Client: What is the target, and what are we starting from?

Consultant: The target is a response regulator from Ignavibacteria, and the sequence may be just one domain of it. Response regulators are the receiving half of bacterial two-component signalling. The binder is a nanobody. Residues are numbered straight along each chain, not by an antibody scheme.

Target sequence: MNILIVDDNVNVRHMIKEMLADFVNEIYECSDGLSAVEFYQKYQPDVVLMDIKMKKLNGLLATERIMRIDAKAKVIIVSNYDDDFMRTETKRIGAIQYFKKEDIHKLPEYIKVISKN

Starting nanobody: EVQLQESGGGLVQAGGSLRLSCAASGSTSSIASYGWYRQAPGKQREVVAVIMYYGGPSYVDSVKGRFTISRDNAKNTVYLQMNSLKPEDTAVYYCNVALDGEVLEGEWGKGTLVTVSS

The predicted pose of the binder on its target:
């Protein structure tokens, strides 16, 4: 399984990488939504972990673009935002799950479940 | 530019406690998060705990329940309270500050040595 992490926060990316290191093949990283779309096309990751608040292109817009490129894309939103609007928008654009950054300790189990396909 | 100063390392018996501090100075208005990392002899540097400038902490499993990361935003300072220390916690501990925006790499401190004797 190959993963793309999209977050402009290096400490968050390092923590996610540490949590996933034992069971993923490759981890790609970038720090903005435009790069996320480019890296998705280039590397064809199995899962995208997408922050919302970023420079150049926010994560919701980046997710919409990725879903247009590949309707089967598996995008998980990982963000500090946690309100009903953001959760509703996450569903509307077709992301498969939403995690608060304080809940990233739940990512490994979720990813293992979805990787069985 | 952000400058980082770690302190609080030292020698402690197994089961003991230490509190690390890291003060950030310089261009600190865009700090987005803090991280504590460690590097044991012969090993790669690894993340230990992170905390968002606005938000909660996260920990690696090996320190969960024993270590607590906290911050004082008014002082631009991050802390690591290390309890129930084990010899395998022996390492040089580094703090990292990530700024809001476009940087892929944060700013690193020089490190502080923690030695836990059995």
């Amino acid at each position: 399984m190959n993963i793309l992490i999209v977050d402009d926060n290096v400490n968050v990316r390092h923590m996610i990488k540490e949590m996933l290191a034992d069971f993923v093949n490759e981890i790609y990283e970038c720090s903005d939504g435009l790069s996320a779309v480019e890296f998705y096309q280039k590397y064809q990751p199995d899962v995208v972990l997408m922050d919302i608040k970023m420079k150049k292109l926010n994560g919701l817009l980046a997710t919409e673009r990725i879903m247009r490129i590949d309707a089967k894309a598996k995008v998980i939103i990982v963000s500090n935002y946690d309100d009903d609007f953001m959760r509703t928008e996450t569903k509307r654009i077709g992301a498969i799950q939403y995690f608060k950054k304080e809940d990233i300790h739940k990512l490994p189990e979720y990813i293992k479940v979805i990787s069985k396909n | 530019e952000v400058q980082l100063q770690e302190s609080g390392g030292g020698l402690v018996q197994a089961g003991g406690s230490l509190r690390l501090s890291c003060a950030a100075s310089g261009s600190t208005s865009s700090i987005a998060s803090y991280g504590w990392y460690r590097q044991a002899p012969g090993k790669q540097r690894e993340v230990v705990a992170v905390i968002m400038y606005y938000g909660g902490p996260s920990y690696v499993d090996s320190v969960k329940g024993r270590f607590t990361i906290s911050r004082d935003n008014a002082k631009n300072t991050v802390y690591l309270q290390m309890n129930s220390l084990k010899p395998e916690d022996t390492a040089v501990y580094y703090c990292n500050v990530a700024l809001d925006g476009e940087v892929l790499e944060g700013e690193w401190g020089k490190g502080t040595l923690v030695t836990v004797s059995s």

Client: Where does the nanobody sit?

Consultant: It is modelled on the target helix running from Val10 to Met19, with nearby loops contributing Asp8, Asn9, Ser31, Lys55, Asn80, Lys101 and Glu102, and Ile104 and His105 at one edge. The surface is mixed: greasy at Val10, Val12, Met15 and Ile104, polar at Asn9 and Asn11, charged around the rim. On the binder, Ser33 and Tyr37 hydrogen-bond to the polar part, while Val47, Val50 and Val60 pack along the helix. Two binder acids sit near target acids: Glu46 by Glu18, and Asp100 by Asp8. All of this, structures and binding effects alike, is model prediction, and experiments might show something different.

Client: Step 1 puts aspartate in place of Glu102, lysine in place of Glu105 and glutamine in place of Gly106, all in CDR3. In the parent, Glu102 lightly touches the target's Ser31 and Lys55, and the other two graze its Val10. Do these mutations strengthen the predicted binding?

Consultant: No, predicted binding gets weaker, so the parent stays. The model cannot place the variant reliably, so there are no new contacts to read. The old ones were slight and don't explain the loss, nor can it be pinned on one mutation.

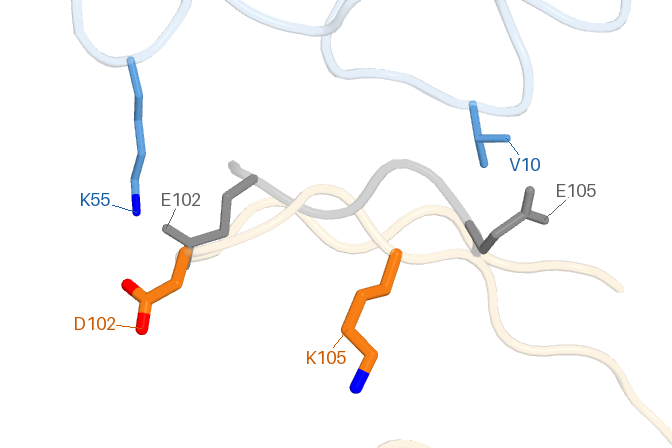
Aspartate in place of Glu102 and lysine in place of Glu105, laid onto the earlier design's pose, with old side chains gray, new ones orange, and the target's Val10 and Lys55 blue. Here and below, any dashes link polar atoms that lie close in one sampled model; some don't hold up in repeat predictions, and the text doesn't count them.

Client: Step 2 puts alanine in place of Ser33 and valine in place of Gly35, both in CDR1. Ser33 hydrogen-bonds to the target's Asn9 and Asn11; Gly35 just reaches Asn11. Does the pair improve predicted binding?

Consultant: No, it is predicted to make binding worse, and the parent is unchanged. No dependable pose emerges. Alanine's side chain cannot hydrogen-bond, which may leave the two asparagines unsatisfied, but the valine could share the blame.

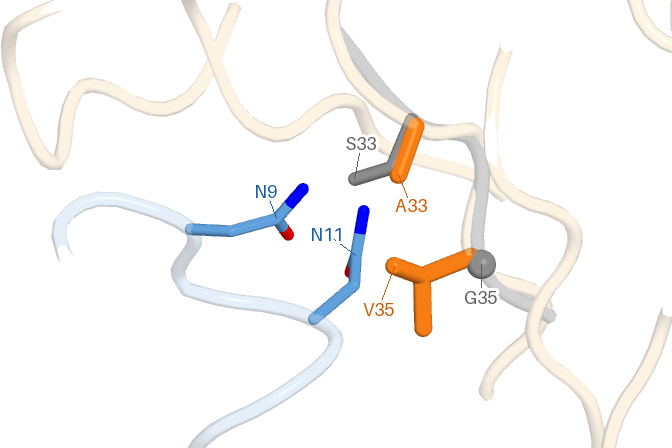
Alanine in place of Ser33 and valine in place of Gly35, laid onto the earlier design's pose, near the target's Asn9 and Asn11.

Client: Step 3 puts glycine in place of Ser33 and proline in place of Ser58. Ser33 has the same two hydrogen bonds, and Ser58, in CDR2, packs against the target's Met15 and Ile104. Predicted gain, loss or no change?

Consultant: A predicted loss; the parent stays. Again the variant's contacts can't be trusted. Glycine has no side chain to bond with the asparagines, a plausible part of the problem, though proline's share is unknown.

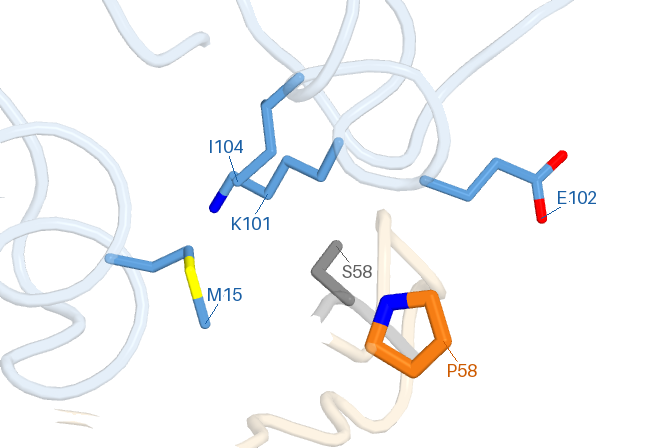
Proline in place of Ser58, laid onto the earlier design's pose, near the target's Met15, Lys101, Glu102 and Ile104.

Client: Step 4 puts leucine in place of Ala32, leucine in place of Met52 and histidine in place of Tyr59. Ala32 grazes the target's Asn9, Met52 packs on Val12 and Lys101, and Tyr59 lightly meets Met15 and Met19. What would you expect these mutations to do to the strength of binding, if anything?

Consultant: Probably strengthen it, so all three carry forward into a new parent. Leu32 now packs on the target's Asp8 and Asn9, Leu52 keeps only Lys101, and His59 only grazes Met15. Elsewhere, Ala98 packs on Asn9 and Asp100 forms a salt bridge with Lys55, while Ser58 loses Ile104. The larger side chain at 32 may help by covering more surface, but the three mutations aren't separated.

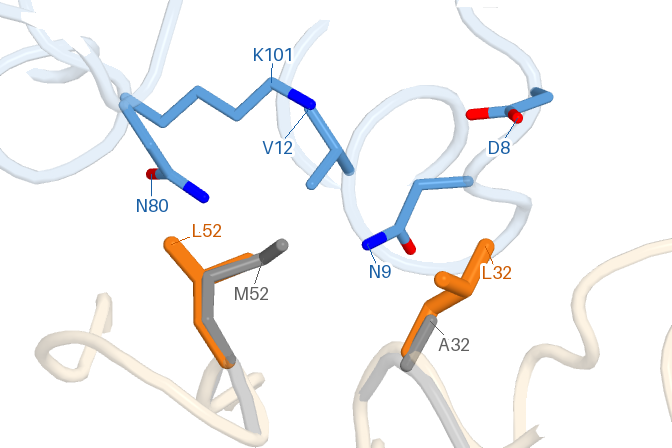
Leucine in place of Met52 and leucine in place of Ala32, near the target's Asp8, Asn9, Val12, Asn80 and Lys101.

Client: Step 5 is a single mutation, glutamate in place of Tyr54 in CDR2. The tyrosine only brushes the target's Asn80. Would it make the binder better?

Consultant: Probably, yes, and Glu54 joins the parent. Yet the new side chain has no steady contact with the target, so the contacts don't explain the predicted gain. What they do suggest is that the tyrosine's light touch was dispensable.

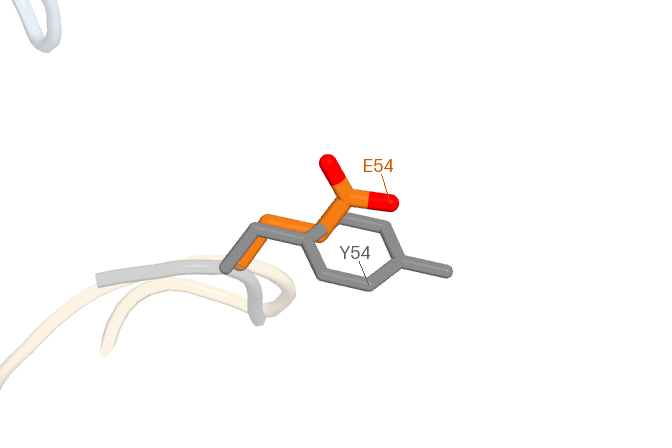
Glutamate in place of Tyr54, with no target residue close enough to be drawn.

Client: Step 6 puts aspartate in place of Ser33 and lysine in place of Asp100. Ser33 now also bonds to the target's Asn11 through its backbone, and Asp100 sits near Asp8 while holding its salt bridge with Lys55. True or false: these mutations would cost the binder some of its predicted binding?

Consultant: True, and the predicted loss is large. The parent stays, and the variant has no reliable pose. Lysine at 100 would set positive against positive at the target's Lys55, a likely contributor, but the new charge at 33 can't be ruled out.

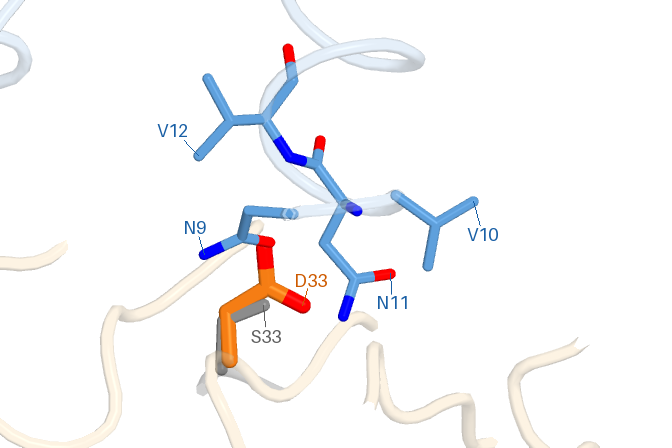
Aspartate in place of Ser33, laid onto the earlier design's pose, near the target's Asn9, Val10, Asn11 and Val12.

Client: Step 7 puts valine in place of Ser33, valine in place of Ala98 and methionine in place of Glu105. Ser33 keeps its bonds to the target's Asn9 and Asn11, Ala98 packs on Asn9, and Glu105 lightly touches Val10, Arg13 and His14. Do they strengthen the predicted binding?

Consultant: No, binding is predicted to get much weaker, and the parent stands. The modelled placement is too uncertain to interpret. Valine at 33 has a greasy side chain that cannot hydrogen-bond, which fits poorly beside two asparagines, but three mutations changed together.

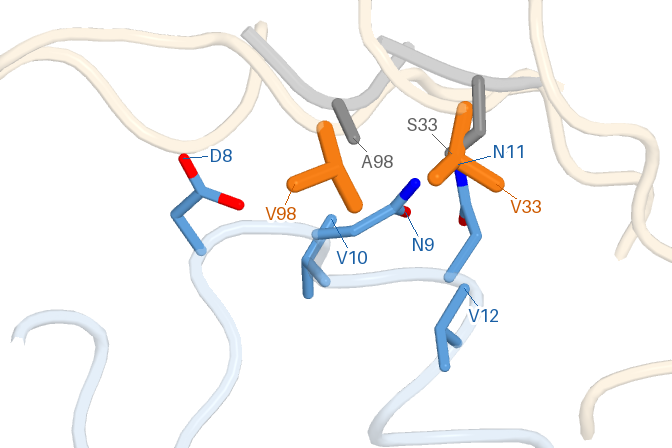
Valine in place of Ala98 and valine in place of Ser33, laid onto the earlier design's pose, near the target's Asp8, Asn9, Val10, Asn11 and Val12.

Client: Step 8 puts phenylalanine in place of Tyr34, glutamate in place of Asp100 and glutamate in place of Leu104. Tyr34 grazes the target's Asn11. Asp100 has Lys55 as a partner and Asp8 as an unfriendly neighbor. Leu104 packs on Arg13 and bonds to it through its backbone. Does the set improve predicted binding?

Consultant: Yes, and all three enter the parent. Phe34 still grazes Asn11, Glu104 hydrogen-bonds to the target's Ser31 in exchange for the Arg13 contacts, and Glu100 only skims Lys55. Glu100 is no longer listed close to Asp8, so eased repulsion may help, though no single mutation earns the credit.

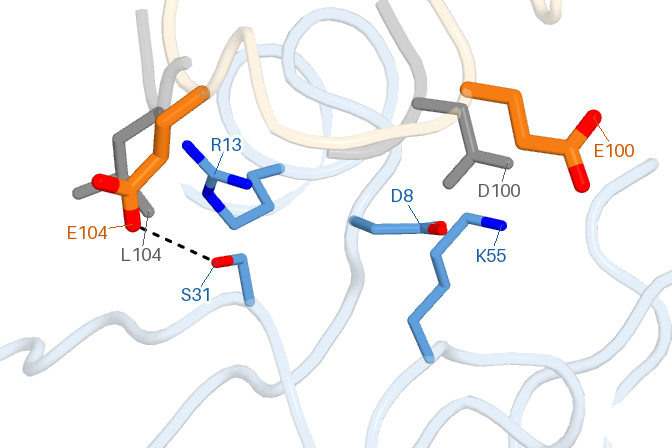
Glutamate in place of Leu104 and glutamate in place of Asp100, near the target's Asp8, Arg13, Ser31 and Lys55.

Client: Step 9 puts methionine in place of Ser58, phenylalanine in place of His59 and methionine in place of Glu105. Ser58 packs on the target's Met15, His59 grazes that same residue, and Glu105 grazes Val10. Predicted gain, loss or no change?

Consultant: A predicted gain, and the parent takes all three. Met58 packs on the target's Val12, Met15, Lys101 and Ile104, and Met105 on Val10 and His14, while Phe59 lightly touches Met15 and Met19. Elsewhere, Glu54 gains a backbone hydrogen bond to Asn80, Lys64 hydrogen-bonds to His105, and Glu100 forms a salt bridge with Lys55. Larger nonpolar side chains plausibly suit this greasy patch, but their shares are unknown.

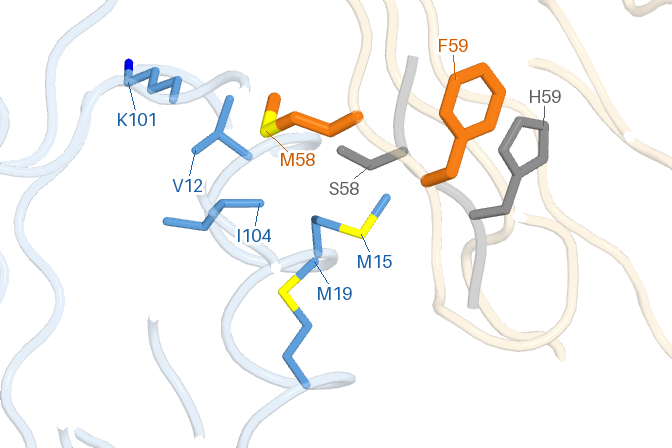
Methionine in place of Ser58 and phenylalanine in place of His59, near the target's Val12, Met15, Met19, Lys101 and Ile104.

Client: Step 10 is phenylalanine in place of Ser33, alone. The serine still bonds to the target's Asn9 and Asn11. What would you expect it to do to the strength of binding, if anything?

Consultant: Probably weaken it, and by a lot. The parent keeps its serine. The variant can't be placed with confidence, but here one mutation accounts for the whole predicted loss. Phenylalanine is much bulkier and its side chain cannot hydrogen-bond, a likely reason.

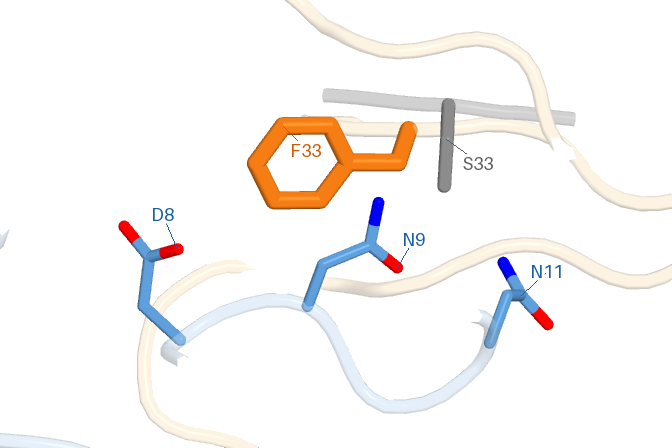
Phenylalanine in place of Ser33, near the target's Asp8, Asn9 and Asn11.

Client: Step 11 puts lysine in place of Leu52, tyrosine in place of Met58 and tyrosine in place of Phe59. Leu52 packs on the target's Lys101, Met58 on Val12, Met15, Lys101 and Ile104, and Phe59 grazes Met15 and Met19. Would these make the binder better?

Consultant: Probably not; it looks far worse, and the parent stays. No contacts can be read with confidence. Lysine at 52 would bring like charge to the target's Lys101, one likely fault among three mutations.

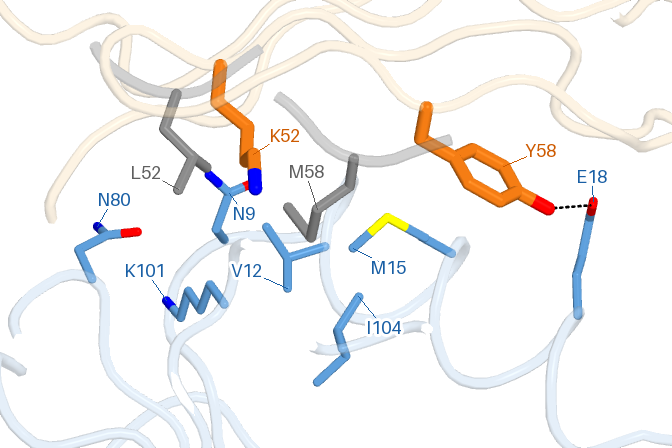
Tyrosine in place of Met58 and lysine in place of Leu52, near the target's Asn9, Val12, Met15, Glu18, Asn80, Lys101 and Ile104.

Client: Step 12 puts asparagine in place of Val50 and tyrosine in place of Met58. Val50 packs on the target's Asn11 and Met15, and Met58 has the contacts just described. True or false: this pair would cost the binder some of its predicted binding?

Consultant: True, with another large predicted loss, so the parent is unchanged. The pose is again unreliable. Asparagine is a polar replacement for a nonpolar side chain beside Met15, which may hurt. Tyrosine at 58 has now featured in two large losses, each time in company, so it is suspect but not proven at fault.

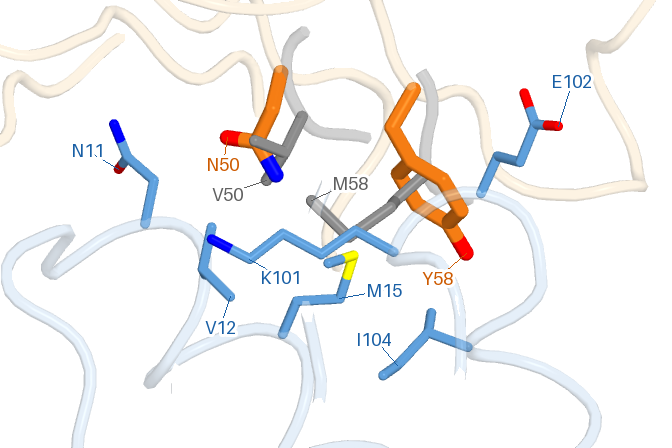
Tyrosine in place of Met58 and asparagine in place of Val50, near the target's Asn11, Val12, Met15, Lys101, Glu102 and Ile104.

Client: Step 13 puts glutamate in place of Gly35, leucine in place of Pro57 and leucine in place of Glu100. Gly35 grazes the target's Asn11, Pro57 grazes Glu102, and Glu100 packs on Lys55 and forms a salt bridge with it. Do they strengthen the predicted binding?

Consultant: No, it is predicted to get much weaker, and the parent remains. The model settles on no trustworthy arrangement. Leucine has no charge to pair with Lys55, a probable cost, though the other two may add to it.

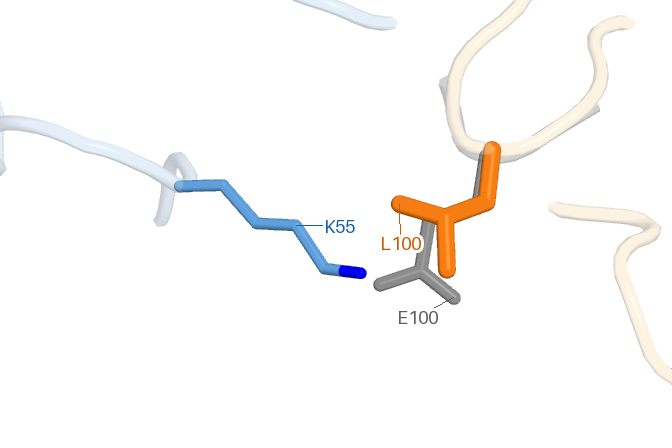
Leucine in place of Glu100, laid onto the earlier design's pose, near the target's Lys55.

Client: Step 14 puts tyrosine in place of Phe34, restoring the starting residue, and leucine in place of Val97. Phe34 grazes the target's Asn11, and Val97 grazes Val10 and Asn11. Does the pair improve predicted binding?

Consultant: Yes, and both join the parent. Their own contacts stay as light as before. Elsewhere, Ala98 now also packs on Asn11, while Glu54 loses its backbone bond to Asn80. Those small shifts don't clearly explain the gain.

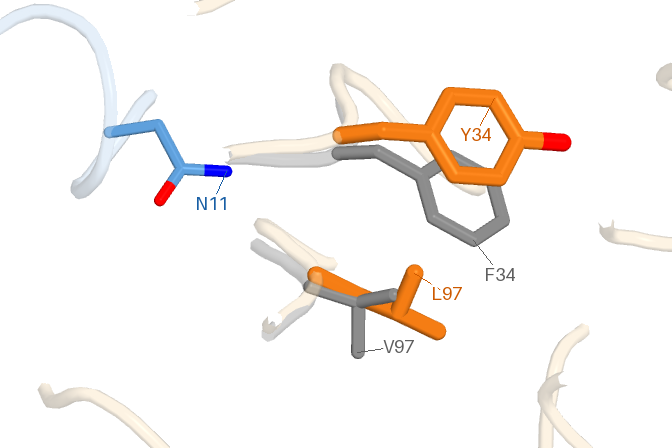
Leucine in place of Val97 and tyrosine in place of Phe34, near the target's Asn11.

Client: Step 15 is arginine in place of Pro57, alone. The proline only grazes the target's Glu102. Predicted gain, loss or no change?

Consultant: No real change is predicted, so the parent keeps proline. Arg57 also just grazes Glu102, without a modelled salt bridge despite the opposite charges, and neighboring Gly56 loses its backbone hydrogen bond to that residue. The lost bond may offset any benefit from the charge.

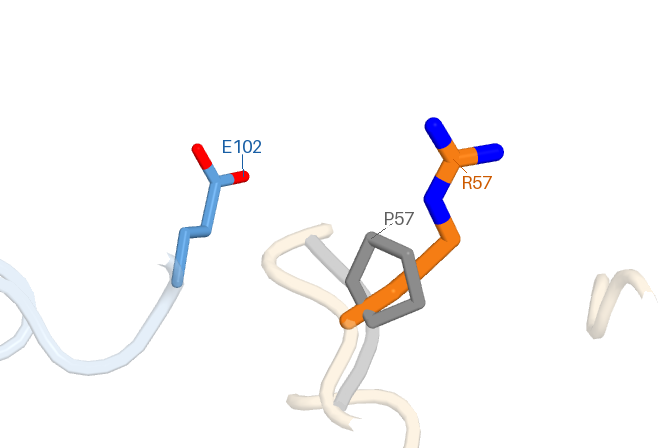
Arginine in place of Pro57, near the target's Glu102.

Client: Step 16 is glutamate in place of Leu52, also alone. The leucine packs on the target's Lys101. What would you expect it to do to the strength of binding, if anything?

Consultant: Probably weaken it; the parent keeps leucine. Glu52 does gain a salt bridge with Lys101 and a hydrogen bond to Asn80, and there are small gains around it. But Ser33 loses its backbone bond to Asn11, Val47 its packing on His14, and Gly56 its backbone bond to Glu102. Those losses may outweigh the new charge pairing.

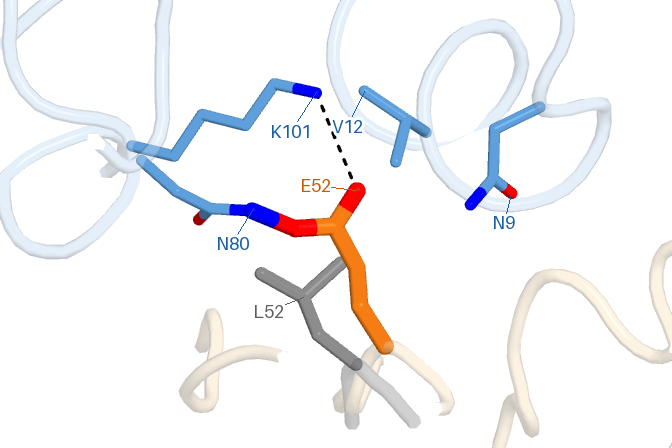
Glutamate in place of Leu52, near the target's Asn9, Val12, Asn80 and Lys101.

Client: So which design is best overall?

Consultant: The parent set at step 14, which is predicted to bind far better than the start, through a confidently modelled interface.

Final sequence: EVQLQESGGGLVQAGGSLRLSCAASGSTSSILSYGWYRQAPGKQREVVAVILYEGGPMFVDSVKGRFTISRDNAKNTVYLQMNSLKPEDTAVYYCNLALEGEVEMGEWGKGTLVTVSS

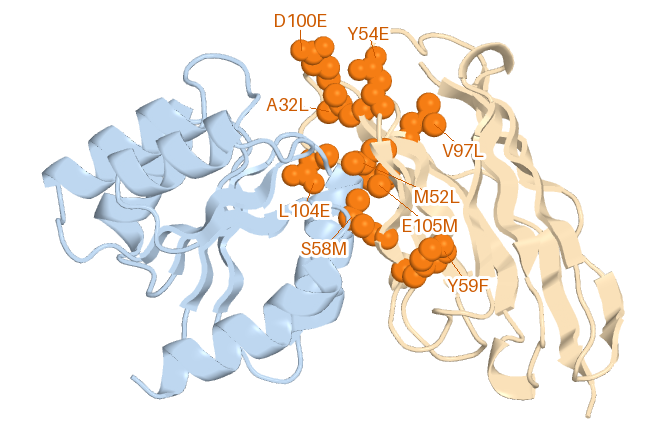
The whole final complex, with the target pale blue, the binder pale orange, and side chains that differ from the start shown as orange spheres.

Client: What does this target want from a binder?

Consultant: The predictions favor a small, hydrogen-bonding serine at 33, facing the target's Asn9 and Asn11. Every replacement tried there is in a losing step, and phenylalanine loses badly on its own. Next to it, keep glycine at 35, since valine and glutamate both appear only in losses, though never alone.

Along the helix, they favor nonpolar side chains: valine at 50, leucine at 52 and methionine at 58, against Met15, Lys101 and Ile104. At 52, glutamate alone is worse even with its salt bridge, and lysine appears in a large loss. At 58, avoid proline and tyrosine, with the caution that neither was tested alone. Leucine at 32 and methionine at 105 also belong to the best design, but their separate worth is unknown.

Opposite Lys55, they favor an acid at 100, with glutamate in the best design; lysine and leucine there both came with large losses, alongside other mutations. Position 54 tolerates losing its aromatic ring, and 57 seems indifferent to arginine. Tyr37 bonds to the target's Asn11 and His14 but was never varied, so its importance is inferred from contacts alone. The same goes for Glu46, still close to the target's Glu18: an untested spot where like charges meet.